User: What is the target, and where does the binder sit?

Reply: It is a TetR-like C-terminal domain-containing protein from Faecalibacillus, possibly just one domain of it. The site is mostly helical, with hydrophobic side chains among charged ones. All structures and binding effects here come from computational prediction, with no laboratory measurement behind them.

User: The target sequence is: MFLSIVGESGYEIIKCMAYAFYDYATENKGIFEAMLWYNKYMIEEGNQVTHNTFDILFKILRKQNLSDETINHFIRTLRGFLEGYVLLVNRQAFGHPLSIQKSFDFSLNILINGVKNMEGK

The starting minibinder, our first parent sequence, is: SLEDLIRRLENLAKKMSSSDDGPSEADIQELKSLLKELAASPKNPEVSPEEAFRALAVLFRFFAQ

Predicted structure:
């Protein structure tokens, strides 16, 4: 049944988004830091861009039988993790001889498993 | 091209964001395909700063809350 697979696809998409963020942000440190602190995306002709969120994560997570409140907390958690982790990577703040990328994957899996445990609650 | 890929990703993201019924399975699969193509695309130094900026801008907007 296609419906039984939809939930897995949703979390897989979140992981794909997170890995793409990691790759581009670590490969483009200056642009990443500028966007992190400027907190804007300029998509209109010379005007200050109103912050415009793609509501995709929210809609995907609603399919996972999660409350709106839980979804919003999770998206904030994910944002804080992604931005904070990459910032530390780009500043070479991690000194322990563990793979930086494997630790990113480990942490991401913890977050996803944590929110999965909140389904139906 | 990377520019074309970014535009397709932006358009799909807007479509999925405006849908009252939530994303269809077809939209989810197309998004997965586009994200994989983005991950496989050239990055710095082979990508222009403008292309990198646009790619990052899309990625930031996914997680902005």
């Amino acid at each position: 049944m296609f419906l039984s697979i939809v939930g897995e696809s949703g979390y897989e998409i979140i992981k794909c988004m997170a890995y793409a963020f990691y790759d581009y942000a670590t490969e483009n440190k200056g642009i990443f830091e500028a966007m992190l602190w400027y907190n804007k995306y300029m998509i209109e002709e010379g005007n200050q861009v109103t912050h415009n969120t793609f509501d995709i994560l929210f809609k995907i997570l609603r399919k996972q039988n999660l409350s709106d409140e839980t979804i919003n907390h999770f998206i904030r958690t994910l944002r804080g993790f992604l931005e904070g982790y990459v910032l530390l990577v780009n500043r070479q703040a991690f000194g322990h001889p563990l793979s930086i990328q494997k630790s990113f994957d480990f942490s991401l899996n913890i977050l996803i498993n944590g929110v999965k445990n909140m389904e139906g609650k | 091209s990377l520019e074309d890929l970014i535009r397709r990703l932006e358009n799909l993201a807007k479509k999925m964001s405006s849908s009252d019924d939530g994303p269809s399975e077809a939209d989810i699969q197309e998004l997965k395909s586009l994200l994989k193509e983005l991950a496989a695309s050239p990055k710095n130094p082979e990508v222009s700063p403008e292309e990198a900026f646009r790619a990052l801008a899309v990625l930031f907007r996914f997680f902005a809350q």

What do the binder substitutions S19E and F53G do?

Reply: Together they are predicted to diminish binding. Loop position 19 keeps its backbone hydrogen bond to target K59. In helix 3, glycine all but loses the contact F53 makes with target I31 and M35, plausibly leaving that greasy patch uncovered.

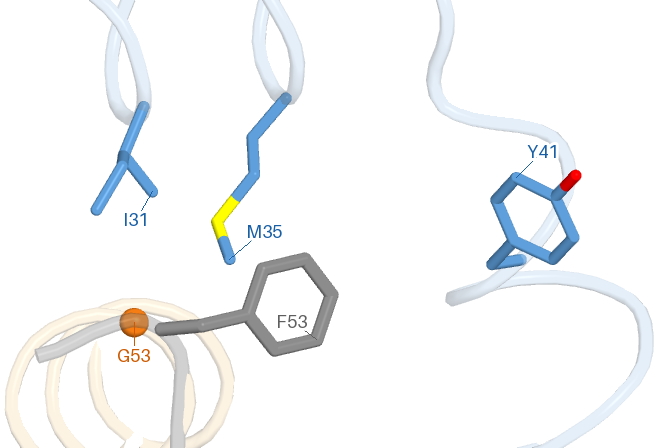
F53G near target I31, M35 and Y41, with the old side chain gray, the new one orange and target residues blue. Throughout, dashed lines are the polar contacts of just the one model drawn; the description keeps to bonds found in a majority of the models.

User: What about K32Q with K43P?

Reply: The pair is predicted to diminish binding. In helix 2, glutamine still touches target I13 but gives up the salt bridge to E12. Proline keeps the loop against target D23, Y24 and E27, though it removes a positive charge near those acids and restricts the backbone. Either substitution could be responsible.

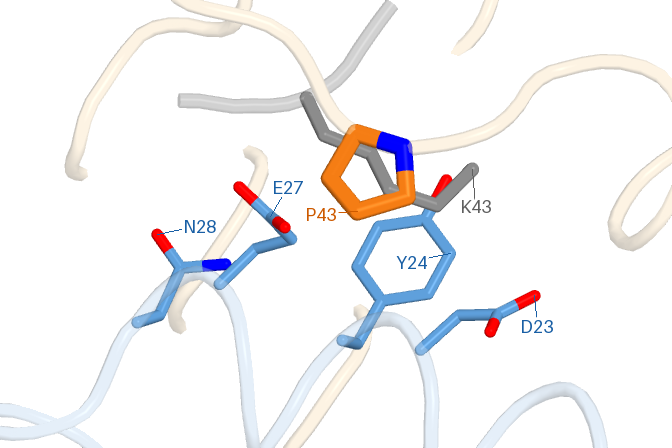
K43P beside target D23, Y24 and E27.

User: Next come L38I and R61A.

Reply: These are predicted to diminish binding sharply. Isoleucine preserves helix 2's contacts with target Y24. In helix 3, R61 lies against target N52 and F54 and hydrogen bonds to their backbones, whereas alanine touches T50 and T53 instead. Losing those bonds may be the larger cost.

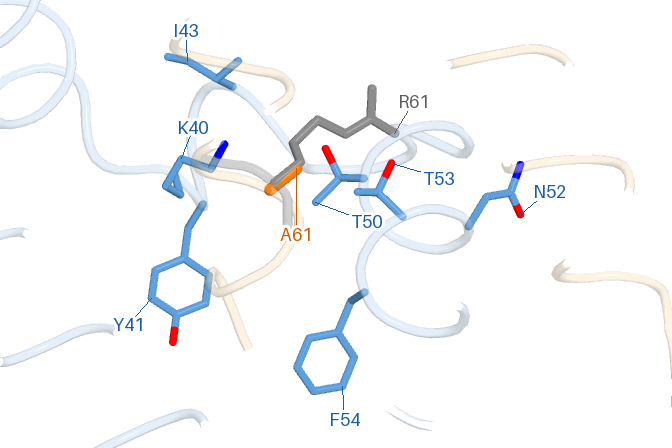
R61A near target T50, N52, T53 and F54.

User: How do L35I and F62L fare?

Reply: They are predicted to diminish binding. Position 35 still meets target C16 and M17, while the smaller leucine at 62 keeps M17 and F54 but loses I56. Reduced coverage could matter, as could placing a beta-branched isoleucine in helix 2.

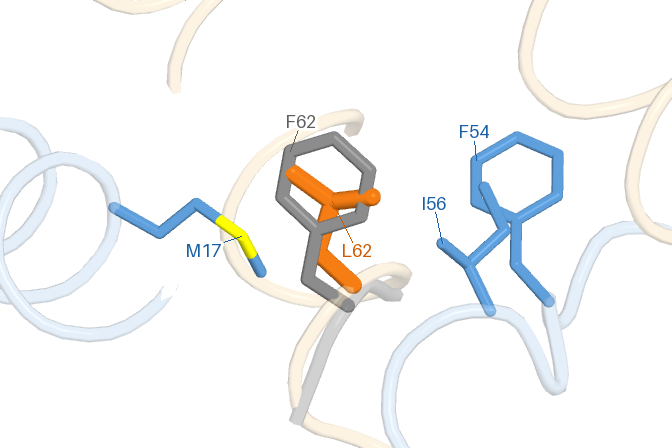
F62L with target M17, F54 and I56.

User: And S41F with A57M?

Reply: This round is predicted to diminish binding greatly. Position 41 only grazes target Y24 with either side chain. Methionine reaches target Y38, which alanine does not, but binder F60 loses target F21 and F32. The added bulk may unseat helix 3.

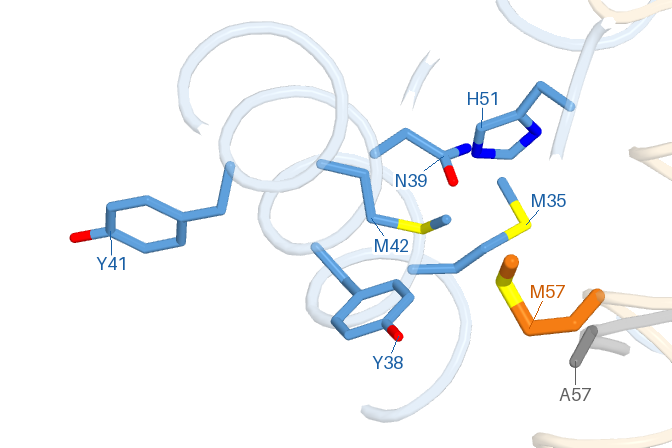
A57M among target M35, Y38, N39 and Y41.

User: What happens with Q29L and F53I?

Reply: The combination is predicted to diminish binding. Leucine gives position 29 a new contact with target I5, and isoleucine retains I31 and M35, perhaps covering them less well than a ring. Elsewhere, binder K43 loses target Y24 and E27, and R61 loses its hydrogen bond to N52.

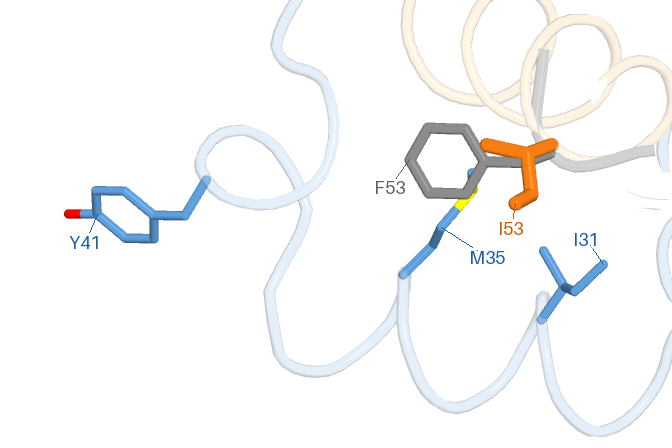
F53I beside target I31, M35 and Y41.

User: What do K43R and A64S do?

Reply: Predicted binding is essentially unchanged. Arginine forms a salt bridge with target E27 but leaves D23, and serine settles against target T53. Binder F63 meanwhile loses target R79, so gains and losses may cancel. The parent sequence stays.

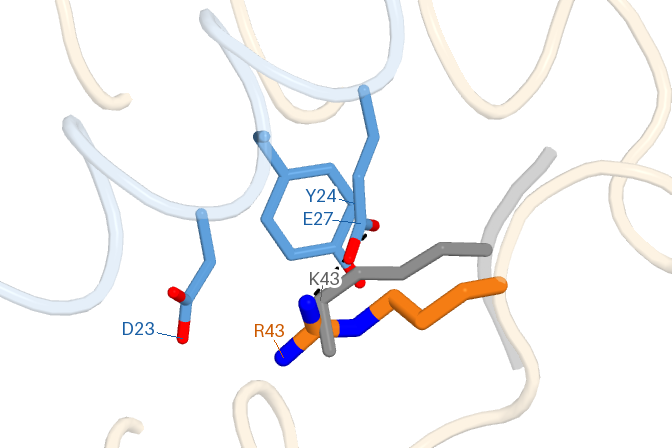
K43R with target D23, Y24 and E27.

User: How about E10G and F60H?

Reply: They are predicted to diminish binding substantially. F60 sits against target F21, F32, M35 and E83. Histidine hydrogen bonds to E83 but loses F32, and a polar ring probably suits this oily pocket poorly. Position 10 hardly meets the target, although glycine could weaken helix 1.

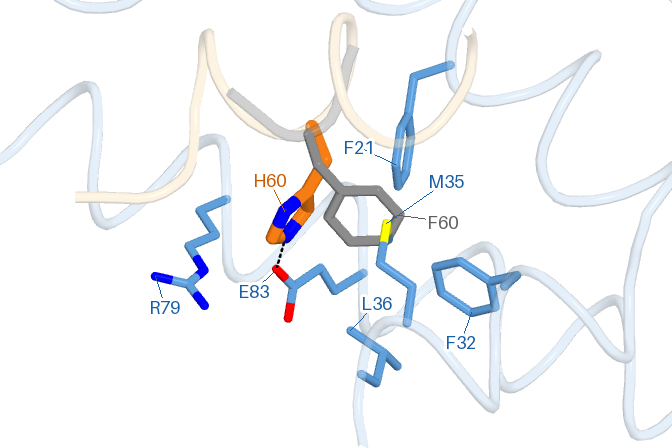
F60H among target F21, F32, M35 and E83.

User: Next are A57E and F63Y.

Reply: The pair is predicted to diminish binding severely, and no reliable pose emerges. In the parent sequence, F63 nestles among target M17, F21, L57, L78, R79 and L82, where a hydroxyl may be hard to bury. Glutamate also brings charge near target M35, so the cause is unresolved.

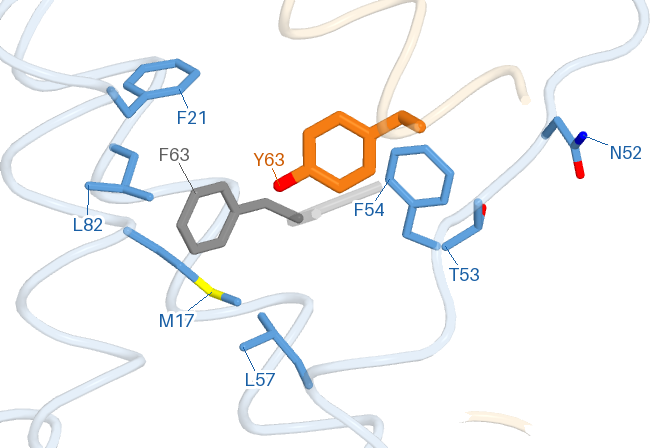
F63Y laid onto the earlier pose, near target M17, F21, L57 and L82.

User: And Q29F with L38E?

Reply: These are predicted to diminish binding drastically, leaving the binder's placement uncertain. Q29 has no stable target contact, whereas L38 rests on target Y24. Putting a charge against that aromatic ring is the likelier problem.

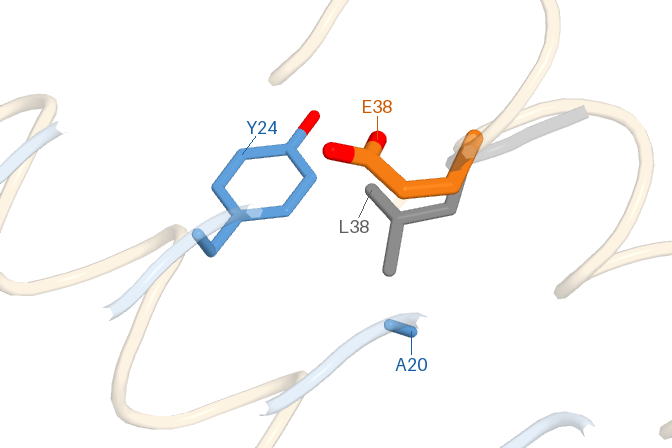
L38E laid onto the earlier pose, beside target A20 and Y24.

User: What about P23V and P42V?

Reply: Together they are predicted to boost binding, and both enter the parent sequence. Loop residue V23 keeps the backbone hydrogen bond and contact with target K63, though it loses K59 and I60. At the end of helix 2, P42 only skims target Y24, while valine lies against D23, Y24 and E27. That broader contact may explain the gain.

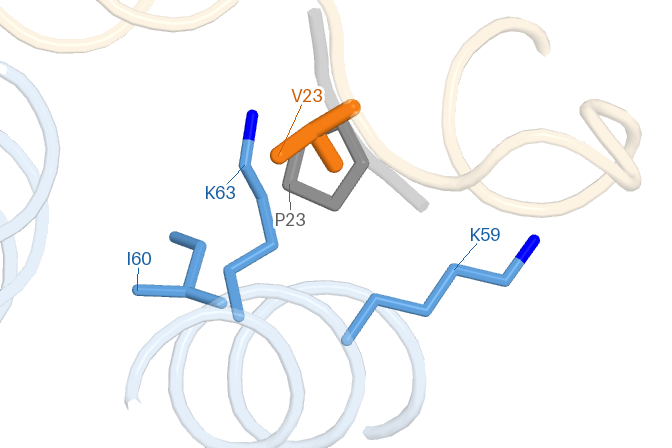
P23V near target K59, I60 and K63.

User: What follows from V23P with K32I?

Reply: Predicted binding holds about level, so the parent sequence stays. Proline regains target K59 and keeps the backbone bond to K63. Isoleucine touches target E12 and I13 without a salt bridge. This suggests that the bridge is dispensable and that V42 matters more than V23, though the paired substitutions could offset each other.

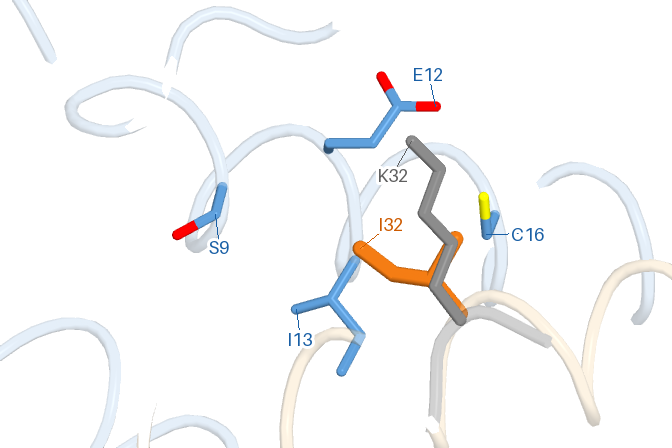
K32I beside target S9, E12, I13 and C16.

User: How do F53L and F60L fare?

Reply: They are predicted to diminish binding. L53 still meets target I31 and M35, but L60 no longer reaches target F32 and L36 as phenylalanine does. Hydrophobicity alone seems insufficient here, and the size of the rings probably counts.

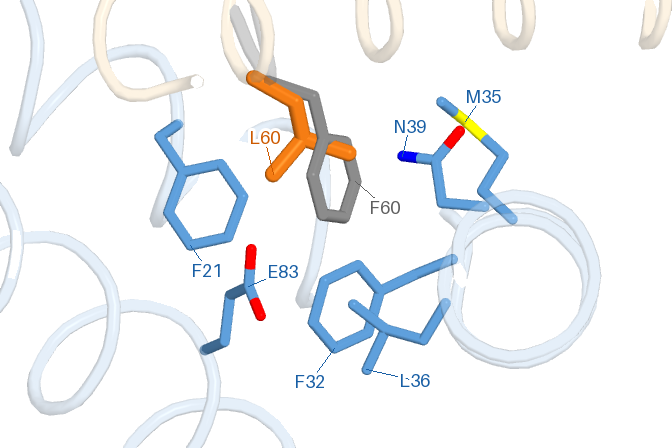
F60L among target F21, F32, M35 and L36.

User: And L56I with F63E?

Reply: This round is predicted to diminish binding heavily, with no dependable pose. In the parent sequence, L56 fits against target Y24, A25, I31, F32 and M35, where different branching could disturb the fit. Burying glutamate in the largely hydrophobic pocket around binder F63 is probably costlier.

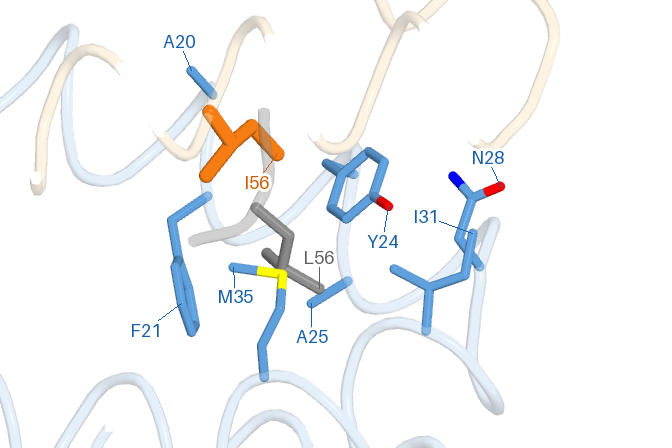
L56I near target Y24, A25, I31 and M35.

User: What do S17N and F62M do?

Reply: They leave predicted binding much as it is, and neither is kept. In helix 1, asparagine trades a hydrogen bond to target D55 for one to the N52 backbone, while retaining the backbone bond to K59. Methionine loses target T53 but holds M17, suggesting that position 62 can do without a ring.

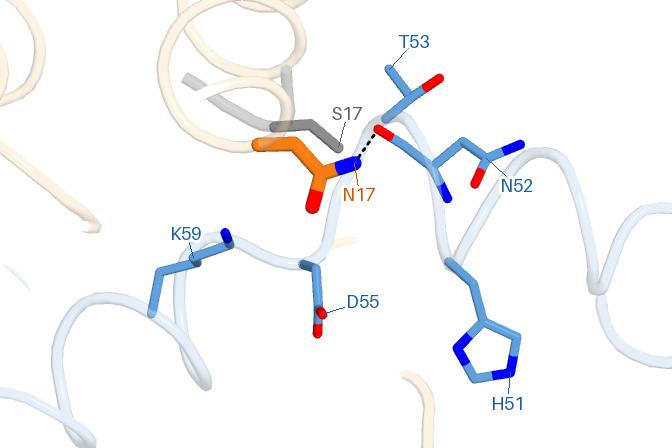
S17N near target N52, D55 and K59.

User: Next are A13L and V47M.

Reply: The pair is predicted to boost binding, and both join the parent sequence. In helix 1, A13 touches target N52 and I56, whereas leucine only brushes I56. Loop residue V47 has no lasting target contact, but the longer methionine reaches Y24. Binder L38 also gains a backbone hydrogen bond to Y24. Fuller coverage of that tyrosine may help, though neither substitution is isolated.

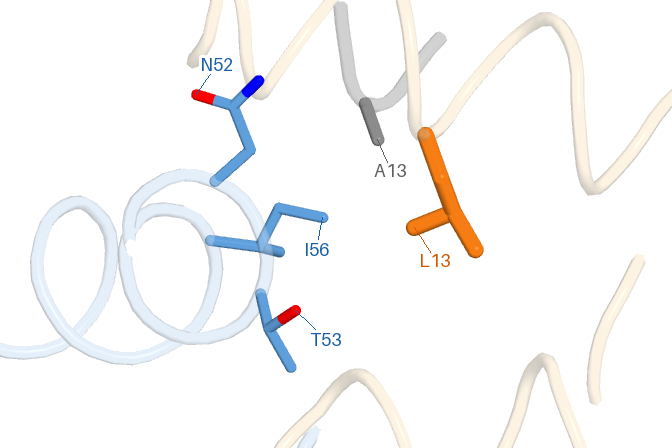
A13L near target N52, T53 and I56.

User: How about K32M and F53Y?

Reply: Predicted binding barely moves, so the parent sequence stands. Methionine loses the salt bridge but lies along target E12, I13 and C16. Tyrosine keeps target I31 and M35, consistent with position 53 suiting an aromatic ring.

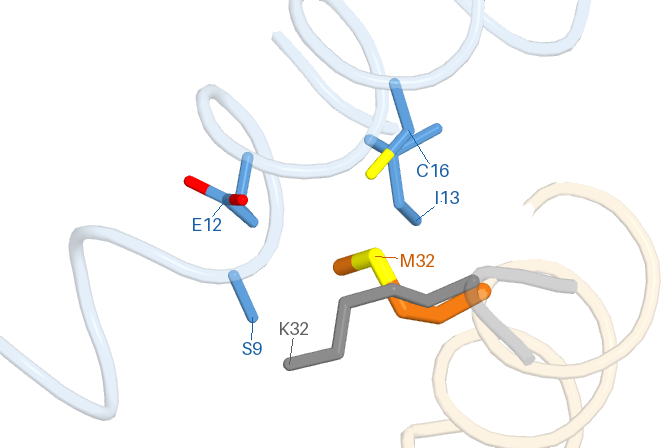
K32M beside target E12, I13 and C16.

User: And K32M with A39R?

Reply: These are predicted to diminish binding dramatically. The binder shifts, neither position keeps a stable target contact, and binder M16 and S17 lose their backbone bonds to target K59. Since K32M is tolerated alongside F53Y, arginine is the likelier cause. A39 sits against target A20 in helix 2, apparently with little room to spare.

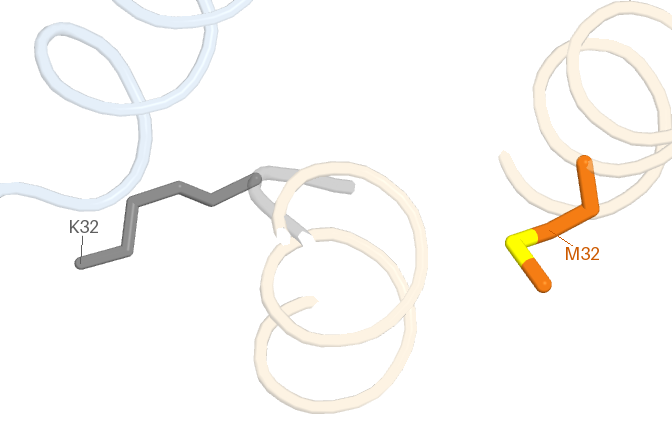
K32M with the old binder laid onto the new pose, and no target residue close enough to draw.

User: Which design comes out best?

Reply: The one carrying A13L, P23V, P42V and V47M. It has a confidently modelled interface and is predicted to bind far better than the start.

Its sequence is: SLEDLIRRLENLLKKMSSSDDGVSEADIQELKSLLKELAASVKNPEMSPEEAFRALAVLFRFFAQ

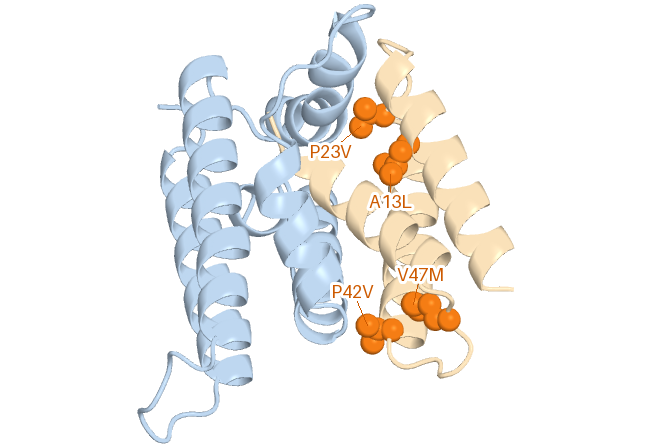
The final complex, with the target pale blue, the binder pale orange and side chains that differ from the start as orange spheres.

User: What does this target want from a binder?

Reply: The predictions favor a hydrophobic helix 3, with an aromatic residue at 53, leucines at 56 and 59, and phenylalanines at 60 and 63. These cover the target surface around M17, F21, I31, F32, M35 and L82. Position 62 accepts phenylalanine or methionine against target M17.

They also favor surrounding target Y24 with nonpolar side chains, namely binder L38, V42 and M47, with lysine or arginine at 43 near target E27. Binder I28, L31 and L35 cover target I13, C16 and M17, while backbone hydrogen bonds from positions 16, 17, 19 and 23 hold target K59 and K63. Position 32 tolerates a hydrophobic replacement for its lysine.

Because the substitutions come in pairs, the cautions are inferences. The predictions favor keeping alanine at 39 and 57 and arginine at 61, and avoiding charge at 38, polar groups at 60 and 63, and smaller side chains at 53 and 60.